Side-chain swaps in a nanobody against a choline/carnitine acyltransferase domain

The starting design is a nanobody that lays its third binding loop, CDR3, along a strand of its target, a choline/carnitine acyltransferase domain-containing protein from Protostomia. Side chains from all three loops also meet a neighbouring target helix. Every structure and binding effect described here is a computed prediction, with no measurement behind it.

Target sequence: MARFLFFTEFQLDDKSKNFITEALIKYKKITDSLDINLLEFLDFGRNTCKKHKVSPDSIMQLAFQIAHYKLNKRFVSTYESCSTAAFKHGRTETMRPCTVETKAVCLDISSKDKPAREFIVEKIKKCSALHGQLIKEAAMGQGFDRHLFALRVLAEKNGKVPELYTDPAFSRLNHYVLSTSTLNSDALMLGAFGPVVPDGYGIGYSIWNDRLGSIVSNYRDHSDGAGYIQCLEQALRDLYDCLK

Starting nanobody: EVQLLESGGGLVQAGDSLRLSCAASGRTNGVYTMGWFRQAPGKEREFVAAIKWYDDDTYYADSVKGRFTISRDNAKNTVYLQMNSLKPEDTAIYYCAARTILISGGRFSESQFDYWGQGTQVTVSS

Backbone model:
């Protein structure tokens, strides 16, 4: 005779039921305020990037910036998580993919009077090389954000905060409108991929041999997720058209 | 949370025309593609036509190309399938479908579509 395993319902007191109820209300409120939009881009992937000797990750990060510029006509701070896998126990470091070089490509791609394709491709390759250097520096524990945090902690311990940390420009630099992470980490938790600022986007992405994927989250009333992901598809197509 | 309502099915003679409608309601902001599929008795559901909402690109199965036209009405959130020169082989239940994932390219499979109408019967007598 086969035996069935049954899950026994746990007896909960009133205080525990109240905590569970409050957590469910908070979860529903958060998820009801989020839009989630998905892109599968089938026209190219890692193989095309490697053929043209550009980093696939650099192409994705450039596309995120182009998409935002197409939609909102401004440049914003971008966060990319970065592994320090050079050490046995690996650490995560912050990398800032938005640079003067990526902004130049955004302007060229979005211009009515685009430069000749060859000049845009040269800038894309420069973006890729710089991106690789910045990733390497962050992975080796040489990222500026970690050093800036340590310096702030030391300054606060000594009772004086440098003008850098109170400057409005520094606040804008840390206002990560684009918060990005690759999906090769196995956890696409809703909270982990939410935007980190009200007008921002939480962007997960995957790079396959012949295709690209992205999941974009935003707060429904503060930014345009459907508009962003359409601009992202176009940005990827524009980059592909430059490279091929 | 997207609701799809088909209308316009019926019984017609071979060679006739028929126009199907699919009204979308609910949270339609994230709908990137609307399409039609059909299922004849004893057969698997097959792709008929699709329209990409934001760039108006249209796509057709080879069996209906040149006879069927998919279109949309921006103001009504409605997609139409104009079916001309109908054949008995077009007899099927026609389903409206919506896709909320933005997918590049022109390939359409049943599994890509998140929301489905109840279907409307089209019968073409010989």
């Amino acid at each position: 005779m086969a035996r069935f395993l049954f899950f026994t319902e746990f007896q909960l007191d009133d205080k525990s039921k109240n905590f569970i109820t409050e957590a469910l209300i908070k979860y529903k409120k958060i998820t009801d305020s989020l839009d989630i939009n998905l892109l599968e881009f089938l026209d190219f992937g890692r193989n095309t990037c490697k053929k043209h000797k550009v980093s696939p990750d650099s192409i994705m990060q450039l596309a995120f910036q182009i998409a935002h510029y197409k939609l909102n006509k401004r440049f914003v701070s971008t966060y990319e998580s970065c592994s320090t896998a050079a050490f046995k126990h690996g650490r995560t470091e912050t990398m800032r993919p938005c640079t003067v070089e990526t902004k130049a490509v955004c302007l060229d791609i979005s211009s009515k009077d685009k430069p000749a394709r060859e000049f845009i491709v040269e800038k894309i390759k420069k973006c890729s090389a710089l991106h690789g250097q910045l990733i390497k520096e962050a992975a080796m524990g040489q990222g500026f954000d970690r050093h800036l945090f340590a310096l702030r902690v030391l300054a606060e311990k000594n009772g004086k905060v440098p003008e850098l940390y109170t400057d409005p420009a520094f606040s804008r630099l840390n206002h990560y409108v684009l918060s990005t992470s690759t999906l090769n980490s196995d956890a696409l938790m809703l909270g982990a991929f939410g935007p980190v600022v009200p007008d921002g986007y939480g962007i997960g992405y995957s790079i396959w041999n012949d295709r690209l994927g992205s999941i974009v989250s935003n707060y429904r009333d503060h930014s345009d997720g459907a508009g962003y992901i359409q601009c992202l598809e176009q940005a990827l197509r524009d980059l592909y058209d430059c490279l091929k | 949370e997207v609701q799809l309502l088909e209308s316009g099915g019926g019984l017609v003679q071979a060679g006739d025309s028929l126009r199907l409608s699919c009204a979308a309601s609910g949270r339609t902001n994230g709908v990137y593609t609307m399409g039609w599929f059909r299922q004849a008795p004893g057969k698997e559901r097959e792709f008929v036509a699709a329209i990409k909402w934001y760039d108006d690109d249209t796509y057709y199965a080879d069996s209906v190309k040149g006879r069927f036209t998919i279109s949309r009405d921006n103001a009504k959130n409605t997609v139409y399938l104009q079916m001309n020169s109908l054949k008995p082989e077009d007899t099927a239940i026609y389903y409206c479908a919506a896709r909320t994932i933005l997918i590049s390219g022109g390939r359409f499979s049943e599994s890509q579509f998140d929301y489905w109408g109840q279907g409307t019967q089209v019968t073409v007598s010989s």

Numbering is sequential along each chain, not by an antibody scheme. In CDR3, the backbone of L102 hydrogen-bonds to that of target L38 and E40, and S104 extends the pairing at E40. The L102 side chain lies between strand and helix, flanked by binder I101 and I103. Y32 in CDR1 and Y54 in CDR2 lean on the helix, while R27 in CDR1 reaches target D35.

The first candidate, R27E/G30D, makes CDR1 more acidic. R27 forms a salt bridge with target D35 near target R220, and G30 grazes target N37. Predicted binding is far weaker, and the nanobody cannot be placed reliably. Repulsion from D35 is a plausible cause, though the swaps cannot be separated.

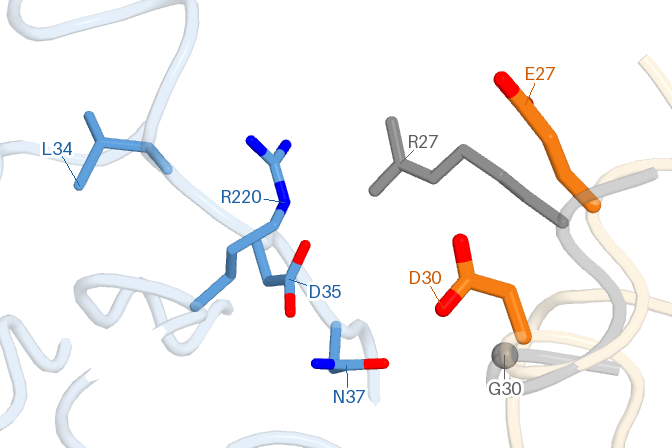
R27E/G30D is shown near target D35, N37 and R220, with old side chains gray, new ones orange and target residues blue. Dashes in these pictures mark polar contacts in a single prediction; the text goes by what most predictions agree on, which may be fewer bonds.

Y54V/L102F, again made from the starting design, shrinks a tyrosine resting on target Q230 and enlarges the leucine that meets target L39, I229, Q230 and E233. The pair is predicted to be very harmful. V54 still touches Q230, but the nanobody shifts, and F102 moves toward target N37 and A226, losing its backbone bond to target E40. The ring may fit the leucine's site poorly.

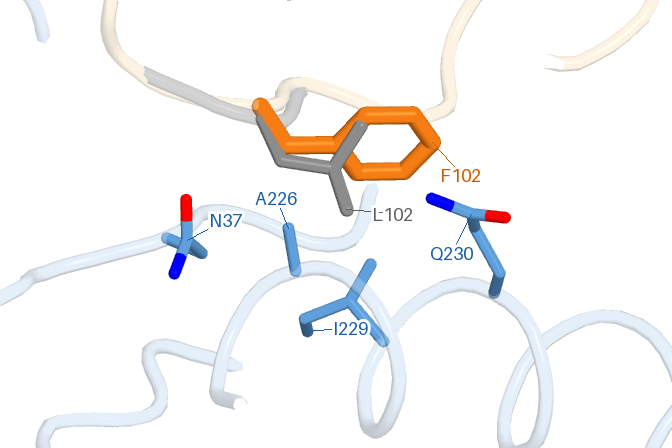
L102F is shown by target N37, A226, I229 and Q230, with the old binder laid onto the new pose.

L102W alone replaces the same leucine, between strand and helix, with tryptophan. Predicted affinity falls sharply. No dependable binding arrangement emerges, suggesting that so large a ring is hard to accommodate while the backbone stays paired with the strand.

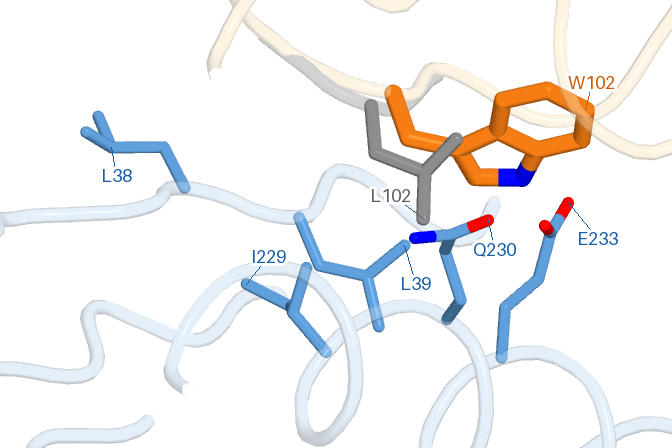
L102W is laid onto the earlier pose beside target L38, L39, I229, Q230 and E233.

Y54V/S104D combines the swap beside target Q230 with one at a serine that touches target F41 and hydrogen-bonds to target D43 and the backbones of E40 and L42. This is predicted to be severely damaging, and the nanobody's position becomes uncertain. An aspartate would probably be repelled by the nearby acids, although Y54V may contribute.

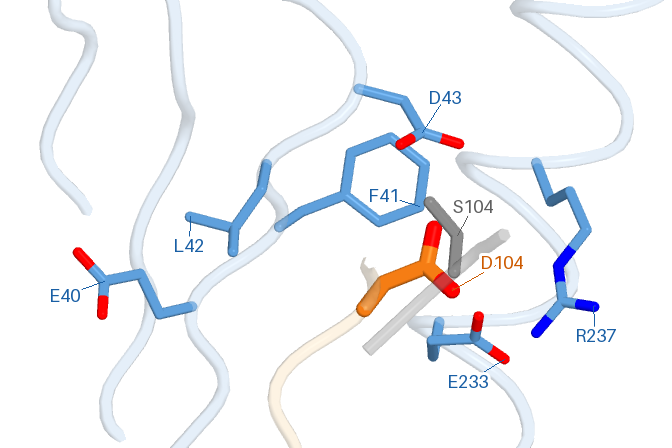
S104D is shown with target E40, F41, L42, D43, E233 and R237.

N29R lengthens a CDR1 residue that only brushes target A226. The swap is predicted to be beneficial, and this candidate becomes the best design so far. R29 forms a salt bridge with target D35 and lies against target R220. Attraction to the acid appears to outweigh the nearby positive charge.

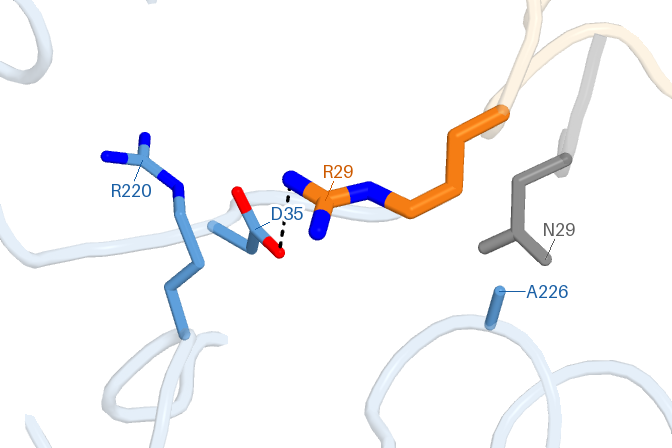
N29R is shown with target D35, R220 and A226.

With R29 carried forward, L102F is tried alone at the leucine that contacts target L39 and the helix. Predicted binding is much weaker. F102 keeps the same neighbours and backbone bonds, and binder R107 gains contact with target L42, but the nanobody shifts. The contacts do not explain the loss, though the movement suggests strain from the ring.

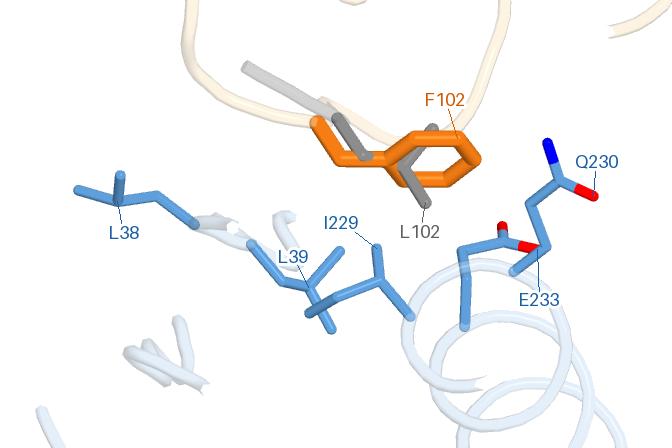
L102F is shown among target L38, L39, I229, Q230 and E233.

Y32Q/L102N puts amides in place of that leucine and of a tyrosine that hydrogen-bonds to target N37 and covers target A226, I229 and Q230. The combination is predicted to be strongly deleterious. The complex has no trustworthy model, perhaps because both swaps withdraw nonpolar surface from around I229.

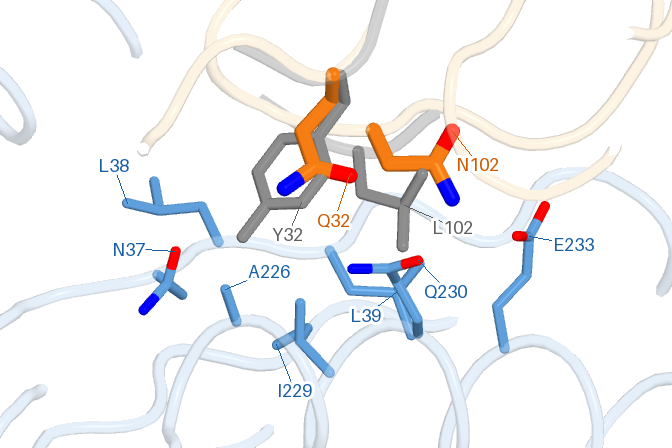
Y32Q/L102N is laid onto the earlier pose near target N37, L39, A226, I229 and Q230.

Y32F removes only the tyrosine's hydroxyl, its likely link to target N37. Predicted affinity rises, and F32 joins R29 in the best design so far. The ring contacts target N37, A226, I229 and Q230 without the hydrogen bond. A partly buried hydroxyl may cost more in lost contact with water than its bond repays.

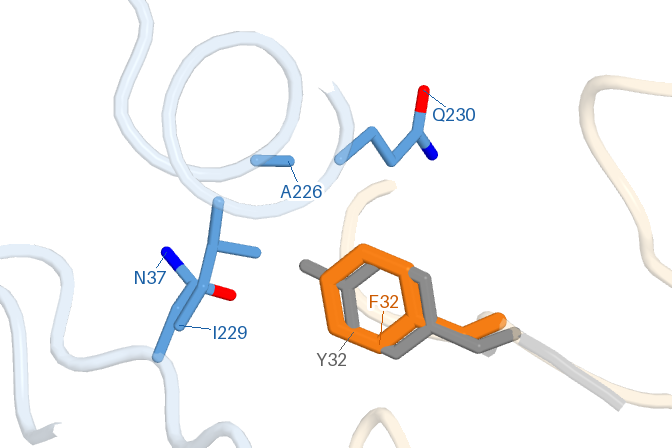
Y32F is shown with target N37, A226, I229 and Q230.

F32H/I101L changes that ring against the helix, together with the isoleucine resting on target L38. It is predicted to be highly damaging. H32 hydrogen-bonds to target N37 and Q230 but loses target I229, L101 touches target L38 and L39, and binder I103 leaves target E40. Polar bonds may be a poor substitute for covering I229, but the altered branching at binder position 101 could also matter.

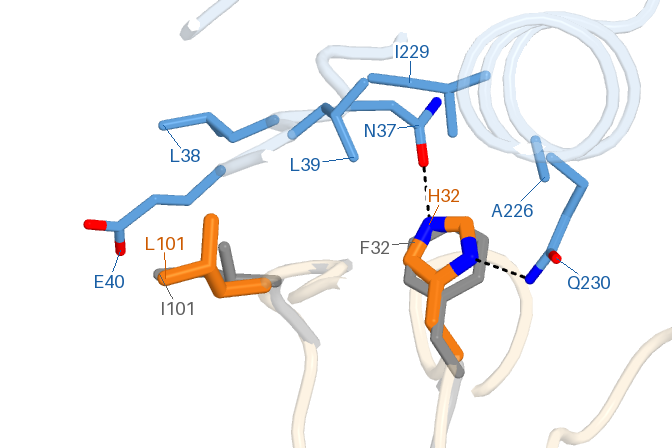
F32H/I101L is shown near target N37, L38, L39, A226, I229 and Q230.

W53L alters a CDR2 tryptophan that has no lasting contact with the target. The swap is predicted to be neutral and is not kept. L53 also stays clear of the target, which probably explains the tolerance. A salt bridge that neighbouring K52 by now makes with target E233 disappears without evident cost.

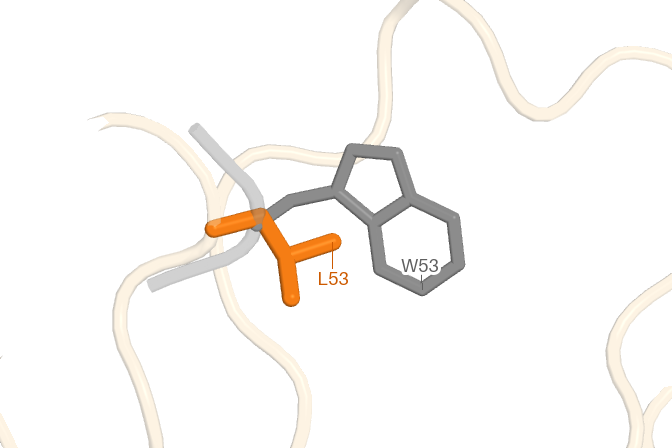
W53L is shown with no target residue close enough to be drawn.

L102Y brings a hydroxyl-bearing ring to the leucine's site among target L39, I229, Q230 and E233. Predicted affinity falls steeply. Y102 retains these contacts and the backbone bonds, but binder K52 and S104 lose target E233, and binder I103 loses target E40. As with the other aromatic swaps here, bulk seems to unsettle the surrounding interface.

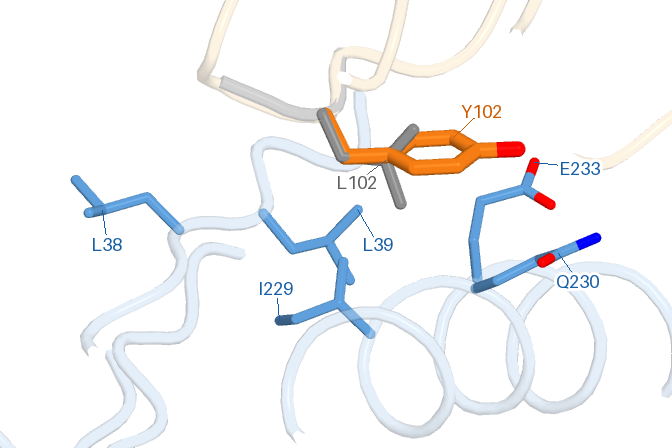
L102Y is shown among target L38, L39, I229, Q230 and E233.

F32S exchanges the ring lying over target N37 and the helix for a small polar group. This is predicted to be harmful. S32 makes no persistent contact, and binder I103 loses target E40, although binder Y54 gains target G227. Serine is probably too short to cover this surface.

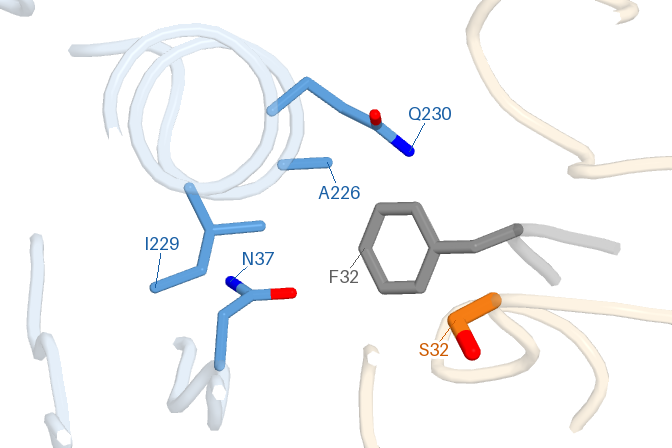
F32S is shown with target N37, A226, I229 and Q230.

R27V/I101L replaces the arginine paired with target D35 and the isoleucine on target L38. Predicted binding is far weaker than for the best design so far. V27 does not engage the target, while L101 still meets L38. The lost salt bridge is the visible explanation, but I101L is never tested alone and may share the cost.

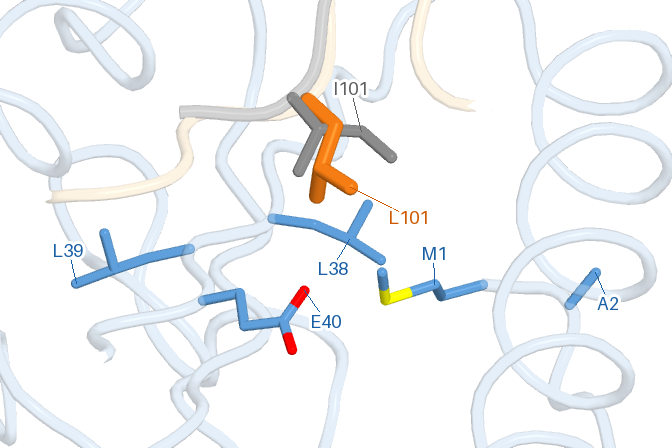
I101L is shown with target M1, A2, L38, L39 and E40.

D114W places a large aromatic group at a CDR3 position with no regular partner on the target. It is predicted to be harmless but brings no gain and is left behind. W114 finds no stable contact either, so it presumably lies outside the working interface.

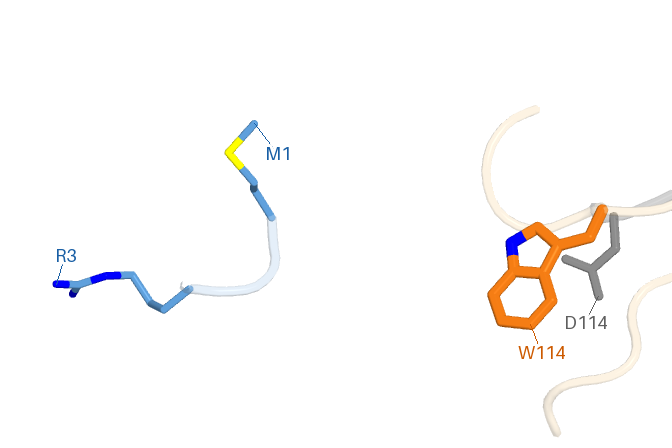
D114W is shown with target M1 and R3.

R29K changes an arginine that, in the best design so far, now pairs with target D224 instead of D35. The swap is predicted to be tolerated, with binding about level, and R29 stays. K29 keeps the salt bridge and touches target A226, suggesting that positive charge matters more here than the group carrying it.

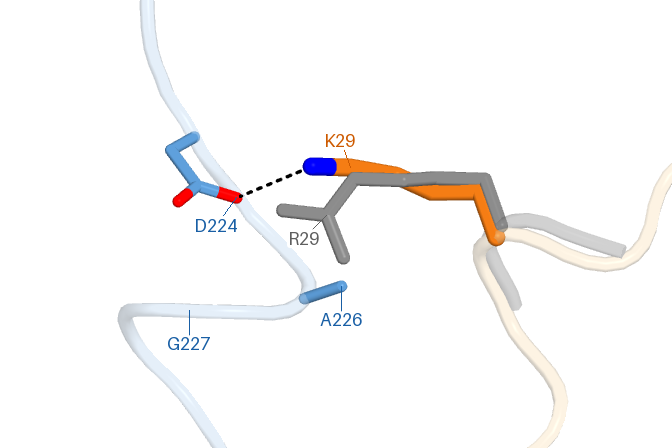
R29K is shown with target D224, A226 and G227.

K52R/G106P alters the CDR2 lysine paired with target E233 and a CDR3 glycine without sustained target contact. The pair is predicted to be advantageous, and both swaps are carried forward. R52 keeps the salt bridge despite nearby target R237, and P106 remains off the target. Binder R107 gains a salt bridge with target E40 and contact with target L42, while binder I103 loses E40. Proline may stiffen the loop favorably, or arginine may suit E233 better, but neither swap can be credited alone.

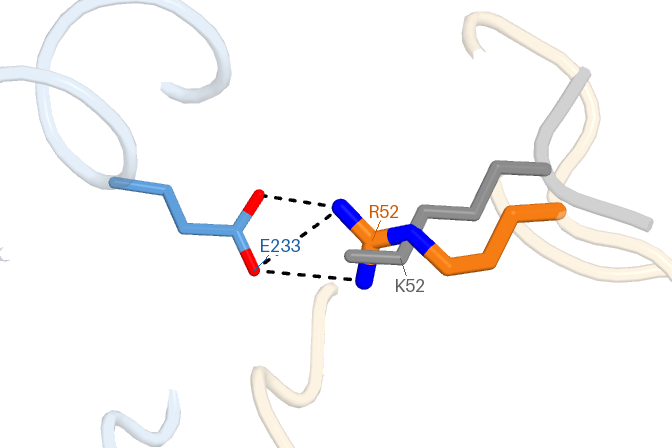
K52R is shown with target E233.

G30Q/L102K adds a side chain at the glycine skimming target N37 and a charge at the leucine between strand and helix. Predicted affinity falls, and neither swap is kept. Q30 hydrogen-bonds to target N37 and the backbone of target I36. K102 preserves the backbone pairing and forms a salt bridge with target E233 but loses target Q230. The flexible lysine may partly mimic leucine while paying to bury its charge, though the share due to G30Q is unknown.

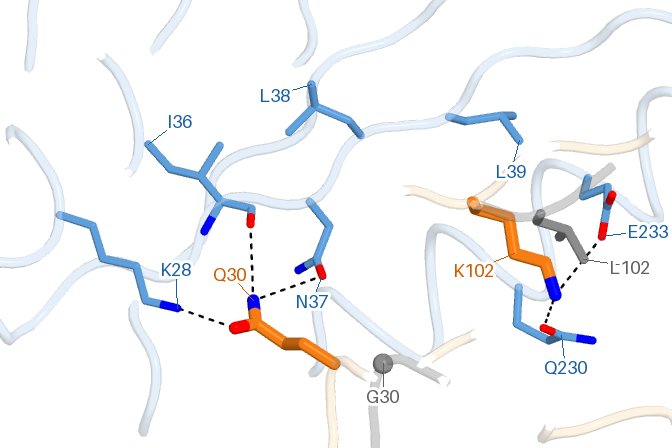
G30Q/L102K is shown near target I36, N37, L38, L39, Q230 and E233.

The best design overall carries N29R/Y32F/K52R/G106P. Its predicted binding is far stronger than that of the starting design, and its interface is modelled with confidence.

Final nanobody: EVQLLESGGGLVQAGDSLRLSCAASGRTRGVFTMGWFRQAPGKEREFVAAIRWYDDDTYYADSVKGRFTISRDNAKNTVYLQMNSLKPEDTAIYYCAARTILISGPRFSESQFDYWGQGTQVTVSS

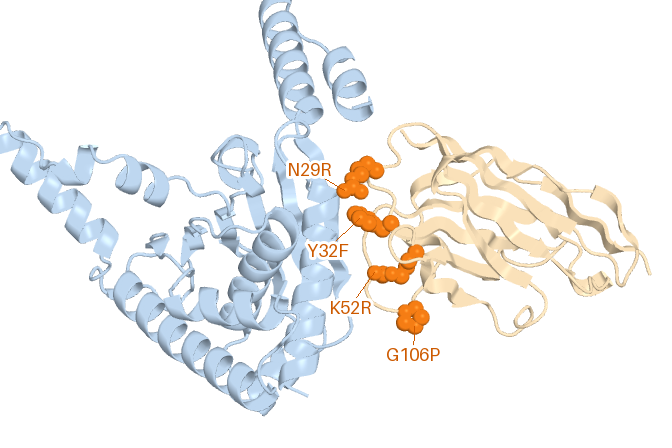
The whole final complex is shown with the target pale blue, the binder pale orange and side chains that differ from the start as orange spheres.

The predictions favor a binder whose CDR3 backbone pairs with target L38 and E40 through positions 102 and 104. Leucine is the preferred side chain among those tried at 102, and phenylalanine at 32, where both cover the helix around target I229. Binder I101, I103, S104 and Y54 complete this core and are reasonable to retain, although none is tested alone. Around it, the predictions favor positive side chains facing target acids: binder 27 with D35, 29 (arginine or lysine) with D224, 52 with E233 and 107 with E40. Arginine at 52 and proline at 106 are supported only as a pair, and the swaps at 53 and 114 make little difference.

The clearest things to avoid in the binder are aromatic rings at 102 and a small polar residue at 32. Paired swaps also argue, less directly, against acids at 27, 30 and 104, removal of the charge at 27, and other polar residues at 32 or 102. Where strand and helix meet, the predictions favor nonpolar side chains of suitable size over additional polar bonds.